The starting design is a 123-residue nanobody, modelled against a largely helical face of a DUF2524 domain-containing protein.

Target sequence: MATRQSIDEFIQKSTETLEFANEQFDLSSRQEHYNEEEFSKAQLMLENTVNELEKLKDVANDQQRERLDRARVQIQSLQNQMILGISYDNE

Starting nanobody: QVQLQESGGGLVQAGGSLRLSCTTSGRLRRNSVGSWFRQAPGEEREFVGAINQRIGWEDYADSVKGRFTISRDNAKNTFYLQMNSLKTEDTAVYYCAAGPLLDVYEPEDYGYWGQGTQVTVSS

Structure prediction before any mutation:
């Protein structure tokens, strides 16, 4: 069973990854030149986060799995937006 | 640093509607989560709902699903809680919160809170 502290630490680290990826997506949306290497790095980091999340679910209890599943939805939503080039935010 | 302020609370009869506003002191990033919590006397803060507009995600507590809706107006640096079909059980102080969070349900994970606005639902 993963501890609440270890799940909290994973969520915090994943939030930082999500923030980095959002920044790279924002830069790509503003056009002209963006750093394709940083954008690809962000995509890789999100994929690695999802892979780590799925491994954590293997040792999580029901409540912890619920938290991880809710986080996964948000991470994968950004992955999809980066692939499709869609932003739901008008600004 | 983001500062938040709630407004729109008050007294309303059961079955009525009320809209709360949460005005932020600056522009929230597009991936920021805006959330609402509530606290009745002697109770812990309870999750009401959250929205992440960038990723098209929102969720609500089971007790308010179908009755409450969160929306966001980025031009006004404001997000809202529309409360319909109010019940006496909805009586509480309502708080807005914001952050770049993945786990939006835990109040201790939020760093930015308003001071709260009282909603009282009379029968």
């Amino acid at each position: 069973m993963a501890t609440r502290q270890s799940i909290d630490e994973f969520i915090q680290k994943s939030t930082e990854t999500l923030e980095f990826a959002n920044e790279q997506f924002d830069l790509s949306s503003r056009q002209e030149h963006y750093n394709e290497e940083e954008f690809s790095k962000a995509q890789l980091m999100l994929e690695n986060t999802v892979n780590e999340l799925e491994k954590l679910k293997d040792v999580a209890n029901d409540q912890q799995r619920e938290r991880l599943d809710r986080a996964r939805v948000q991470i994968q939503s950004l992955q999809n937006q980066m692939i499709l080039g869609i932003s739901y935010d008008n600004e | 640093q983001v500062q938040l302020q709630e407004s729109g609370g008050g007294l309303v009869q059961a079955g009525g509607s009320l809209r709360l506003s949460c005005t932020t002191s600056g522009r929230l990033r597009r991936n920021s989560v805006g959330s609402w919590f509530r606290q009745a006397p002697g109770e812990e803060r309870e999750f009401v709902g959250a929205i992440n507009q960038r990723i098209g995600w929102e969720d609500y507590a089971d007790s308010v699903k179908g009755r409450f809706t969160i929306s966001r107006d980025n031009a006004k640096n404001t997000f809202y809680l529309q409360m319909n079909s109010l019940k006496t059980e909805d009586t509480a102080v309502y708080y807005c919160a914001a952050g770049p969070l993945l786990d939006v349900y835990e109040p201790e994970d939020y760093g930015y809170w308003g001071q709260g606005t009282q909603v009282t639902v009379s029968s």

Residues are numbered sequentially along each chain, not by an antibody scheme. All structures here are computer models, and every effect on binding is predicted from them rather than measured.

All three binding loops reach the target. In CDR1, Arg29 forms a salt bridge with target Glu23, and Arg30 pairs with target Asp26 and Asp89. In CDR2, Arg54 also pairs with target Asp26, while Ile55 and Trp57 rest against target Gln74. In CDR3, Leu102 lies between the target's helical stretches around Thr15 and Gln74, Asp103 pairs with target Arg67, and Tyr105 leans on target Arg70. Each trial edits the best design so far, called the current lead.

## Trial 1: Y105R

The first edit is Y105R, and the predicted outcome for binding is an improvement. The new arginine lies against target Arg70 as the tyrosine did, although this brings two positive charges together. Binder Trp57 also gains contact with that residue, while binder Glu108 loses its salt bridge to target Arg4. These contacts do not readily explain the gain. Y105R is carried forward.

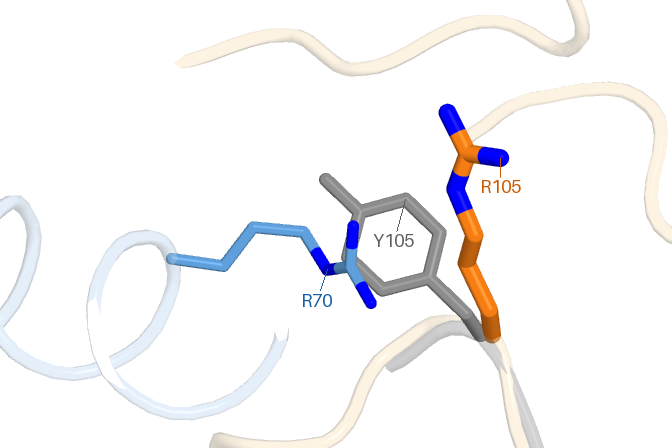
Y105R beside target Arg70, with the old side chain in gray, the new one in orange and the target in blue. Each close-up shows one of several predicted models, with close polar atoms joined by dashes; the discussion ignores those that don't recur across predictions.

## Trial 2: R29S/W57Y

With R29S/W57Y, affinity for the target is expected to increase greatly. Binder Arg29 only grazes the target in the current lead, so serine gives up little. The smaller ring of Tyr57 keeps contact with target Val73 and Gln74 but leaves Arg70, and binder Asn31 gains a hydrogen bond to target Asn22. Either edit could be responsible, and both join the current lead.

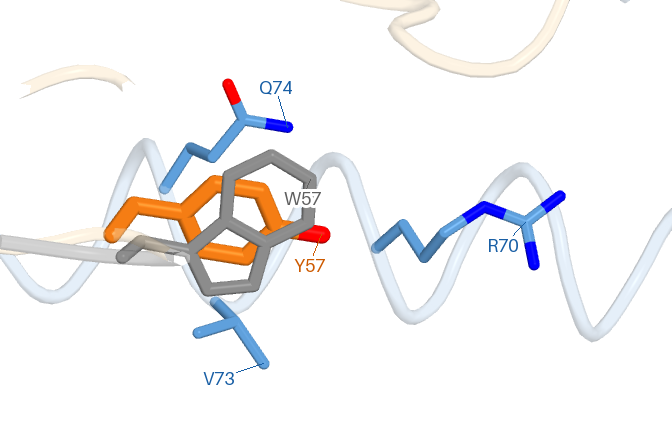
W57Y with target Arg70, Val73 and Gln74.

## Trial 3: S32N/Q53S

Should S32N/Q53S be adopted, the target is predicted to be held more weakly. Binder position 32 makes no lasting contact either way, but shortening Gln53 removes its contact with target Asp89. Binder Arg30 and Arg54 also lose contacts with target Glu91 and Tyr88, respectively, which suggests a looser hold on that target loop. The pair is dropped.

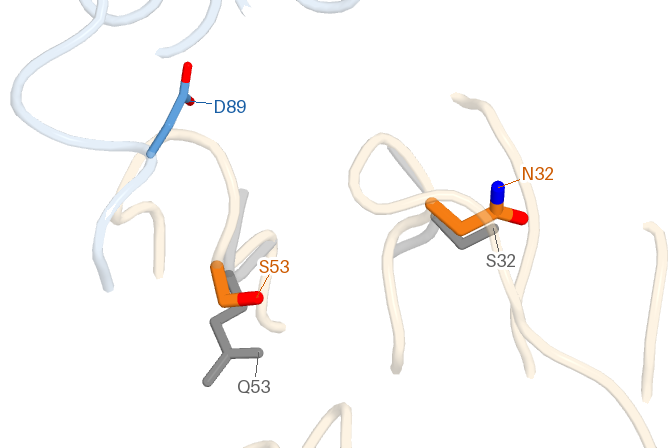
Q53S and S32N with target Asp89.

## Trial 4: N31Y/I55G

Introducing N31Y/I55G sharply decreases the computed affinity. Tyr31 lies against target Glu19 and Asn22 but lacks the asparagine's hydrogen bond. Gly55 has no side chain to replace the isoleucine's packing against target Gln74, Leu78 and Gln81. Uncovering that helix surface is a plausible cost, though the two edits are not separated. Neither is kept.

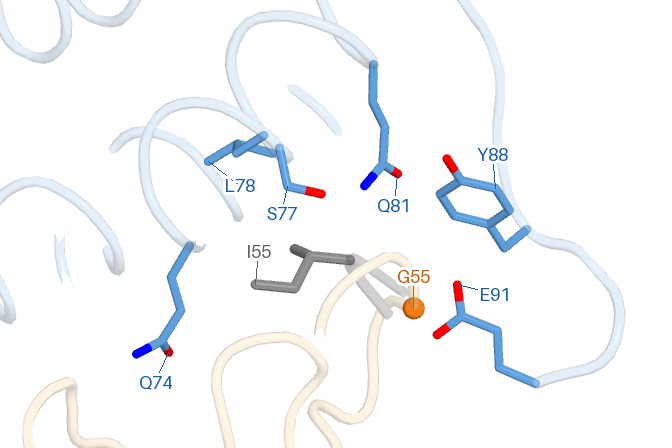
I55G with target Gln74, Ser77, Leu78 and Gln81.

## Trial 5: R30K/L102V

In terms of predicted binding, R30K/L102V is a large step backward. Binder Arg30 forms salt bridges with target Asp26, Asp89 and Glu91 and a hydrogen bond with Ser87. Lysine keeps the charge but none of these bonds, perhaps because it lacks arginine's reach and broad hydrogen-bonding head. Val102 still fits against the helices but loses the backbone hydrogen bond to target Gln74. The current lead stands.

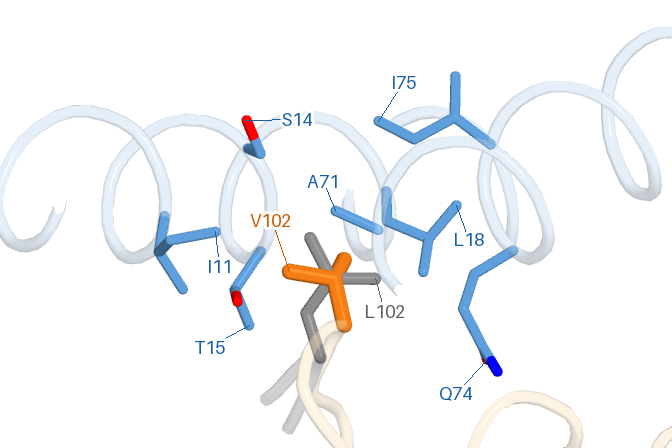
L102V among target Ile11, Ser14, Thr15, Leu18, Ala71 and Gln74.

## Trial 6: L102T/R105W

With L102T/R105W, the modelled binder appears to bind far less tightly. Thr102 forms hydrogen bonds with target Thr15 but gives up the leucine's contacts with Ser14 and Ala71. Trp105 rests on target Arg70 without the repulsion between like charges. New polar bonds may be poor compensation for lost nonpolar packing, although the tryptophan could also be at fault. Both edits are discarded.

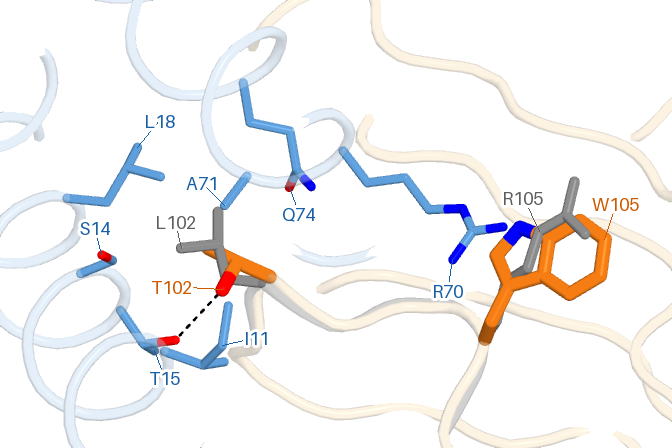
L102T and R105W with target Ser14, Thr15, Arg70, Ala71 and Gln74.

## Trial 7: R54Y/L102F

The binder receives R54Y/L102F, and the predicted outcome is a steep decline. In the current lead, Arg54 pairs with target Asp26 and Leu102 sits between the helices. The variant cannot be placed reliably on the target, so its contacts are unknown. Lost charge and added bulk are both reasonable suspects, and the pair is rejected.

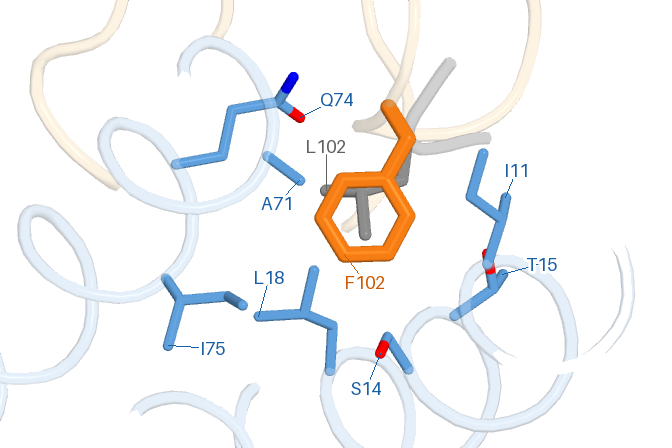
L102F with target Ile11, Ser14, Thr15, Leu18, Ala71 and Gln74.

## Trial 8: P100N/L101V

After P100N/L101V, affinity is expected to increase. Both positions only skim the target before and after, but neighbouring binder Leu102 gains contact with target Ile11 and Leu18. Since proline restricts the backbone and valine branches close to it, the edits may act by adjusting how CDR3 presents its leucine. Both enter the current lead, alongside R29S, W57Y and Y105R.

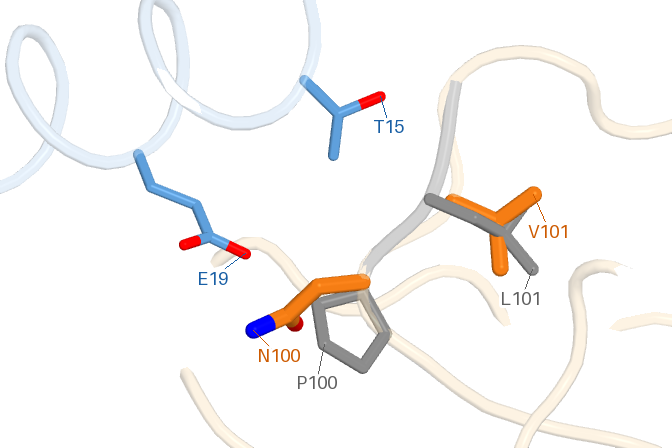
P100N and L101V with target Thr15 and Glu19.

## Trial 9: R54G

Should R54G be adopted, the model has the target held more weakly. Glycine preserves the backbone hydrogen bonds to target Gln81 and Tyr88, but loses the salt bridge to Asp26 and the packing against Phe25 and Asp89. Because this is a single edit, it suggests that the side chain contributes beyond what the backbone supplies. The binder keeps Arg54.

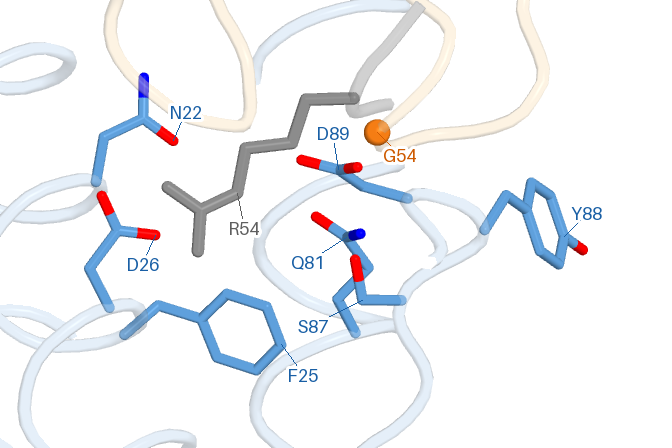
R54G with target Phe25, Asp26, Gln81, Tyr88 and Asp89.

## Trial 10: R30S

Introducing R30S greatly decreases predicted affinity. Serine merely brushes target Asp89, whereas arginine forms salt bridges with Asp26 and Asp89, a hydrogen bond with Ser87 and a contact with Glu91. A short, neutral side chain seems unable to span this acidic patch, where a target helix and loop meet. The binder's Arg30 stays.

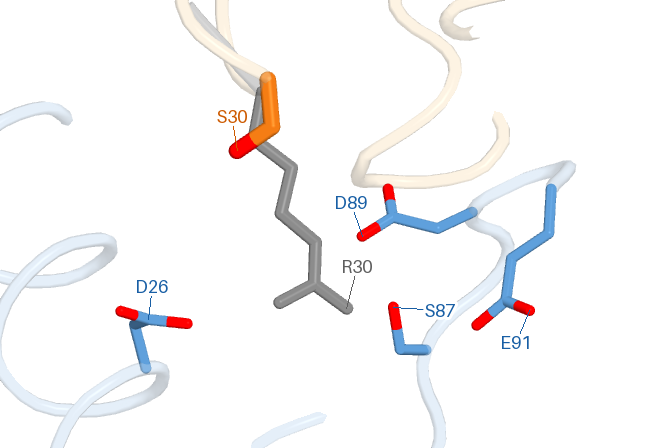
R30S with target Asp26, Ser87, Asp89 and Glu91.

## Trial 11: R54Y/R105N

For computed binding, R54Y/R105N is a major setback from the current lead. Tyr54 keeps contact with target Phe25 but loses the salt bridge to Asp26 and the backbone bonds to Gln81 and Tyr88. Asn105 still touches target Arg70. The result fits a preference for arginine at binder position 54, though the second edit may share the blame. Neither is retained.

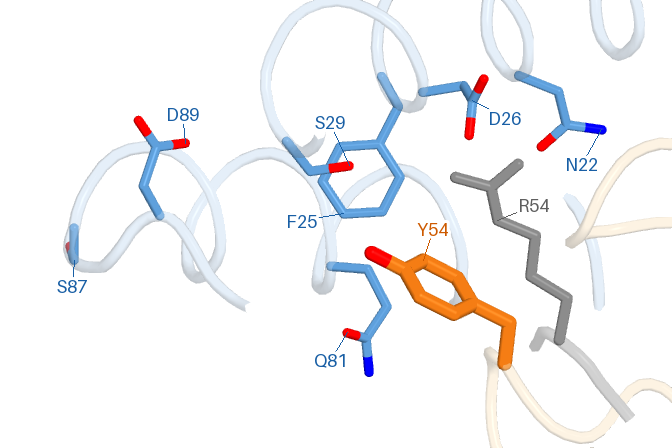
R54Y with target Phe25, Asp26, Gln81 and Asp89.

## Trial 12: R54Q/L102Y

With R54Q/L102Y, the binder is predicted to bind much less tightly. No dependable arrangement of the complex emerges, so any explanation is tentative. Glutamine cannot reproduce the salt bridge to target Asp26, and tyrosine may be too large for the leucine's place among target Ile11, Leu18 and Ala71. The current lead is unchanged.

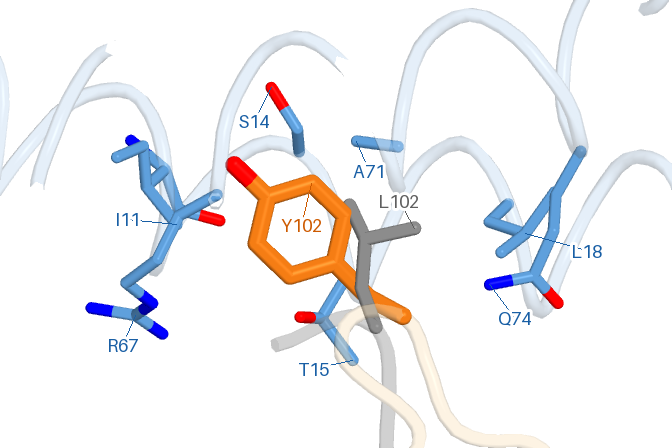
L102Y with target Ile11, Leu18, Arg67, Ala71 and Gln74.

## Trial 13: R54Y/L102Y

The edits are R54Y/L102Y, and the computed outcome is a severe decline. Again the binder's position is too uncertain for contacts to be read. R54Y still allows a defined interface in trial 11, where binder Leu102 is intact, hinting that a ring at position 102 adds trouble of its own. The pair is set aside.

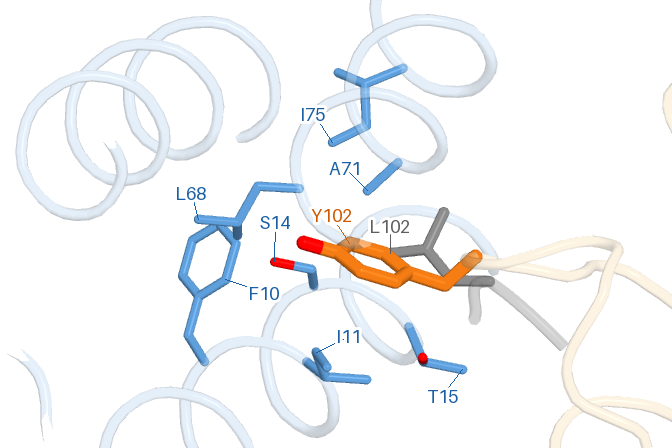
L102Y with target Phe10, Ile11, Ser14, Leu68, Ala71 and Ile75.

## Trial 14: R54E/D103P

In the event of R54E/D103P, affinity is expected to fall steeply. The model offers no trustworthy placement, but the old contacts suggest why. Glu54 would bring a negative charge toward target Asp26 and Asp89, while Pro103 would remove the salt bridge to target Arg67 and constrain CDR3. Neither edit goes forward.

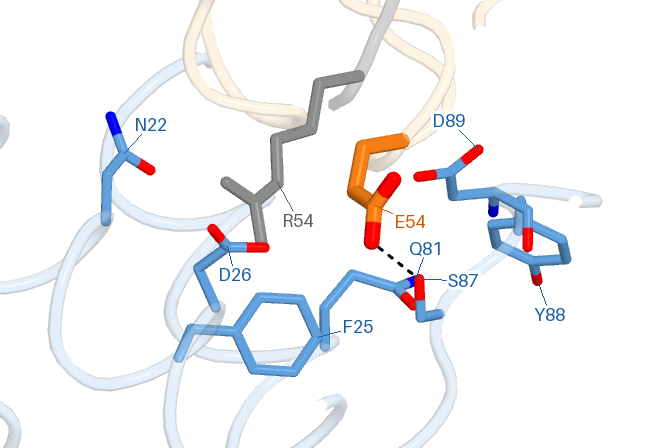
R54E with target Phe25, Asp26, Gln81, Tyr88 and Asp89.

## Trial 15: I55L/R105Y

Should I55L/R105Y be adopted, the target is predicted to be held about equally tightly. Leu55 keeps contact with target Gln74 and the backbone bond to Ser77, while trading Gln81 for Leu78. Tyr105 rests on target Arg70, which loses its salt bridge to binder Asp59, and binder Arg54 gains one to target Asp89. An even result can hide opposing effects. With no clear gain, the current lead stays.

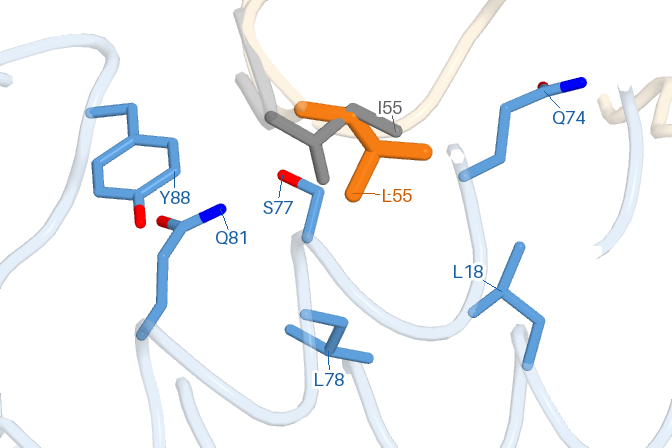
I55L with target Gln74, Ser77, Leu78 and Gln81.

## Trial 16: N100L/R105Q

Introducing N100L/R105Q lowers the modelled affinity. Locally both edits look useful, as Leu100 settles against target Glu19 and Gln105 forms a hydrogen bond with target Arg70. Farther away, however, binder Arg27 and Arg30 lose contacts with target Glu91, and binder Arg54 loses its backbone bond to target Gln81. Those losses may outweigh the local gains, and the pair is dropped.

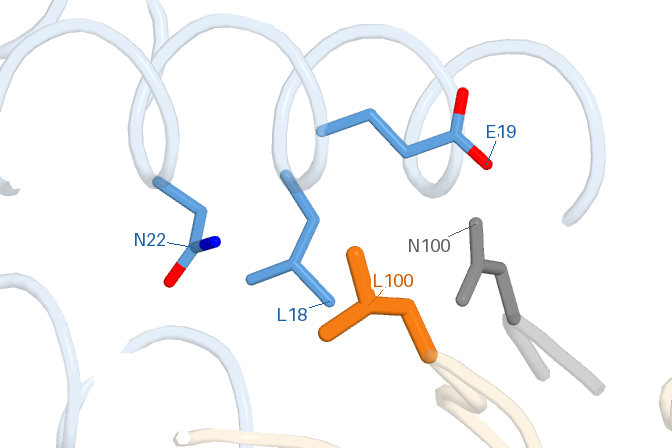
N100L with target Leu18, Glu19 and Asn22.

## Trial 17: R30Q/L102W

In terms of predicted binding, R30Q/L102W falls far behind the current lead. Gln30 hardly reaches target Asp26 and makes none of the arginine's salt bridges. Trp102 does find room, touching target Ile75 and keeping the backbone bond to Gln74, though it leaves Leu18. Given trial 10, losing the arginine could suffice to explain the fall, so the tryptophan's effect is uncertain. Neither is kept.

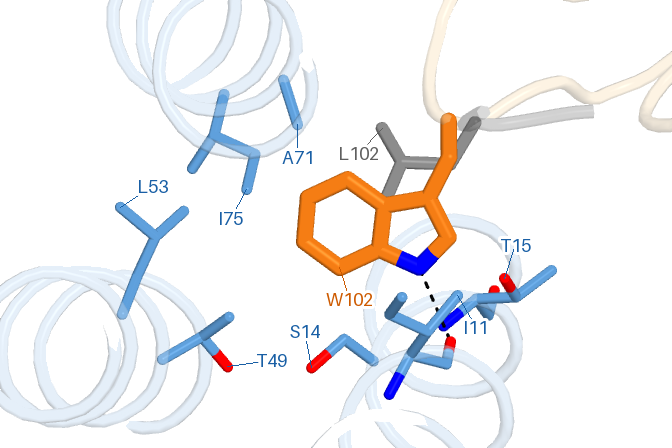
L102W with target Ile11, Ser14, Ala71 and Ile75.

## Trial 18: G56R/D59T

With G56R/D59T, the modelled binder appears to hold the target far less tightly. Arg56 finds no stable partner, and Thr59 loses the aspartate's salt bridge to target Arg70. Binder Arg27 and Arg30 also lose salt bridges to target Glu91 and Asp89, respectively. Removing a charge pair and replacing a flexible glycine could each contribute. Both edits are rejected.

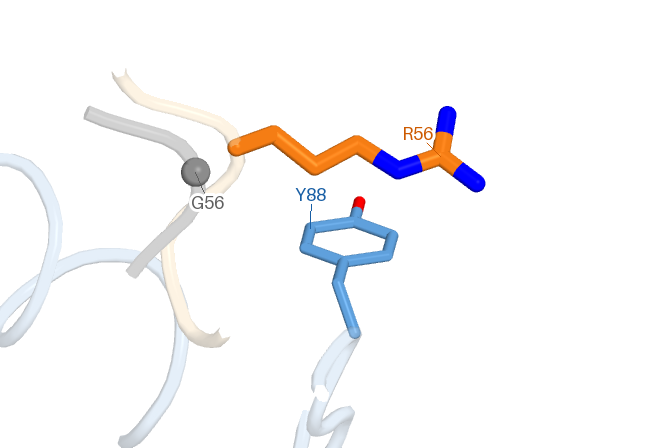
G56R with target Tyr88.

## Trial 19: R105Y

R105Y is made alone, and the predicted outcome is a large decline. Tyrosine still lies against target Arg70, but binder Asp59 loses its salt bridge there, and binder Arg54 and Ile55 lose backbone bonds to target Gln81 and Ser77, respectively. The direction agrees with trial 1, and Arg105 stays. Since the same edit is roughly neutral alongside I55L in trial 15, Leu55 seems to compensate in that setting.

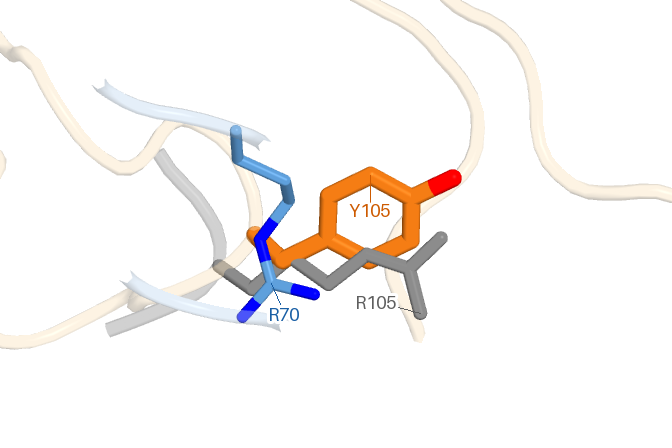
R105Y beside target Arg70.

## The resulting design

The best design is the lead from trial 8, carrying R29S/W57Y/P100N/L101V/Y105R. It is predicted to bind far better than the start, and its interface is modelled with confidence.

Final nanobody: QVQLQESGGGLVQAGGSLRLSCTTSGRLSRNSVGSWFRQAPGEEREFVGAINQRIGYEDYADSVKGRFTISRDNAKNTFYLQMNSLKTEDTAVYYCAAGNVLDVREPEDYGYWGQGTQVTVSS

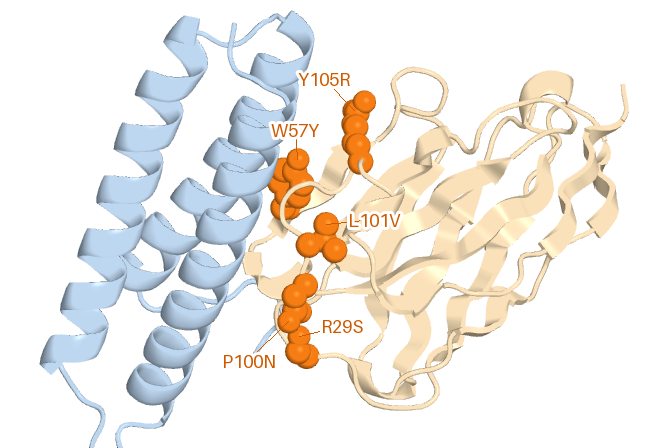
The final complex, with the target in pale blue, the binder in pale orange and side chains that differ from the start as orange spheres.

## What this target wants

The predictions favor arginines at binder positions 30 and 54, facing the acidic patch around target Asp26 and Asp89. Single edits support both, with a larger penalty for R30S than for R54G. Between the helices they favor leucine at binder position 102. Every smaller, polar or aromatic replacement fares much worse, though each comes with a second edit.

Along the helix bearing target Gln74, the favored binder has an aliphatic side chain, isoleucine or perhaps leucine, at position 55 and tyrosine at 57. Its Asp59 and Asp103 pair with target Arg70 and Arg67. Arginine is preferred to tyrosine at binder position 105 despite the nearby like charge, so charge alone is an incomplete guide.

Binder positions 29, 100 and 101, which have little contact with the target, offer room for change. The predictions argue against removing the arginines at the acidic patch, stripping away aliphatic packing, or gaining a local contact at the expense of established salt bridges and backbone hydrogen bonds.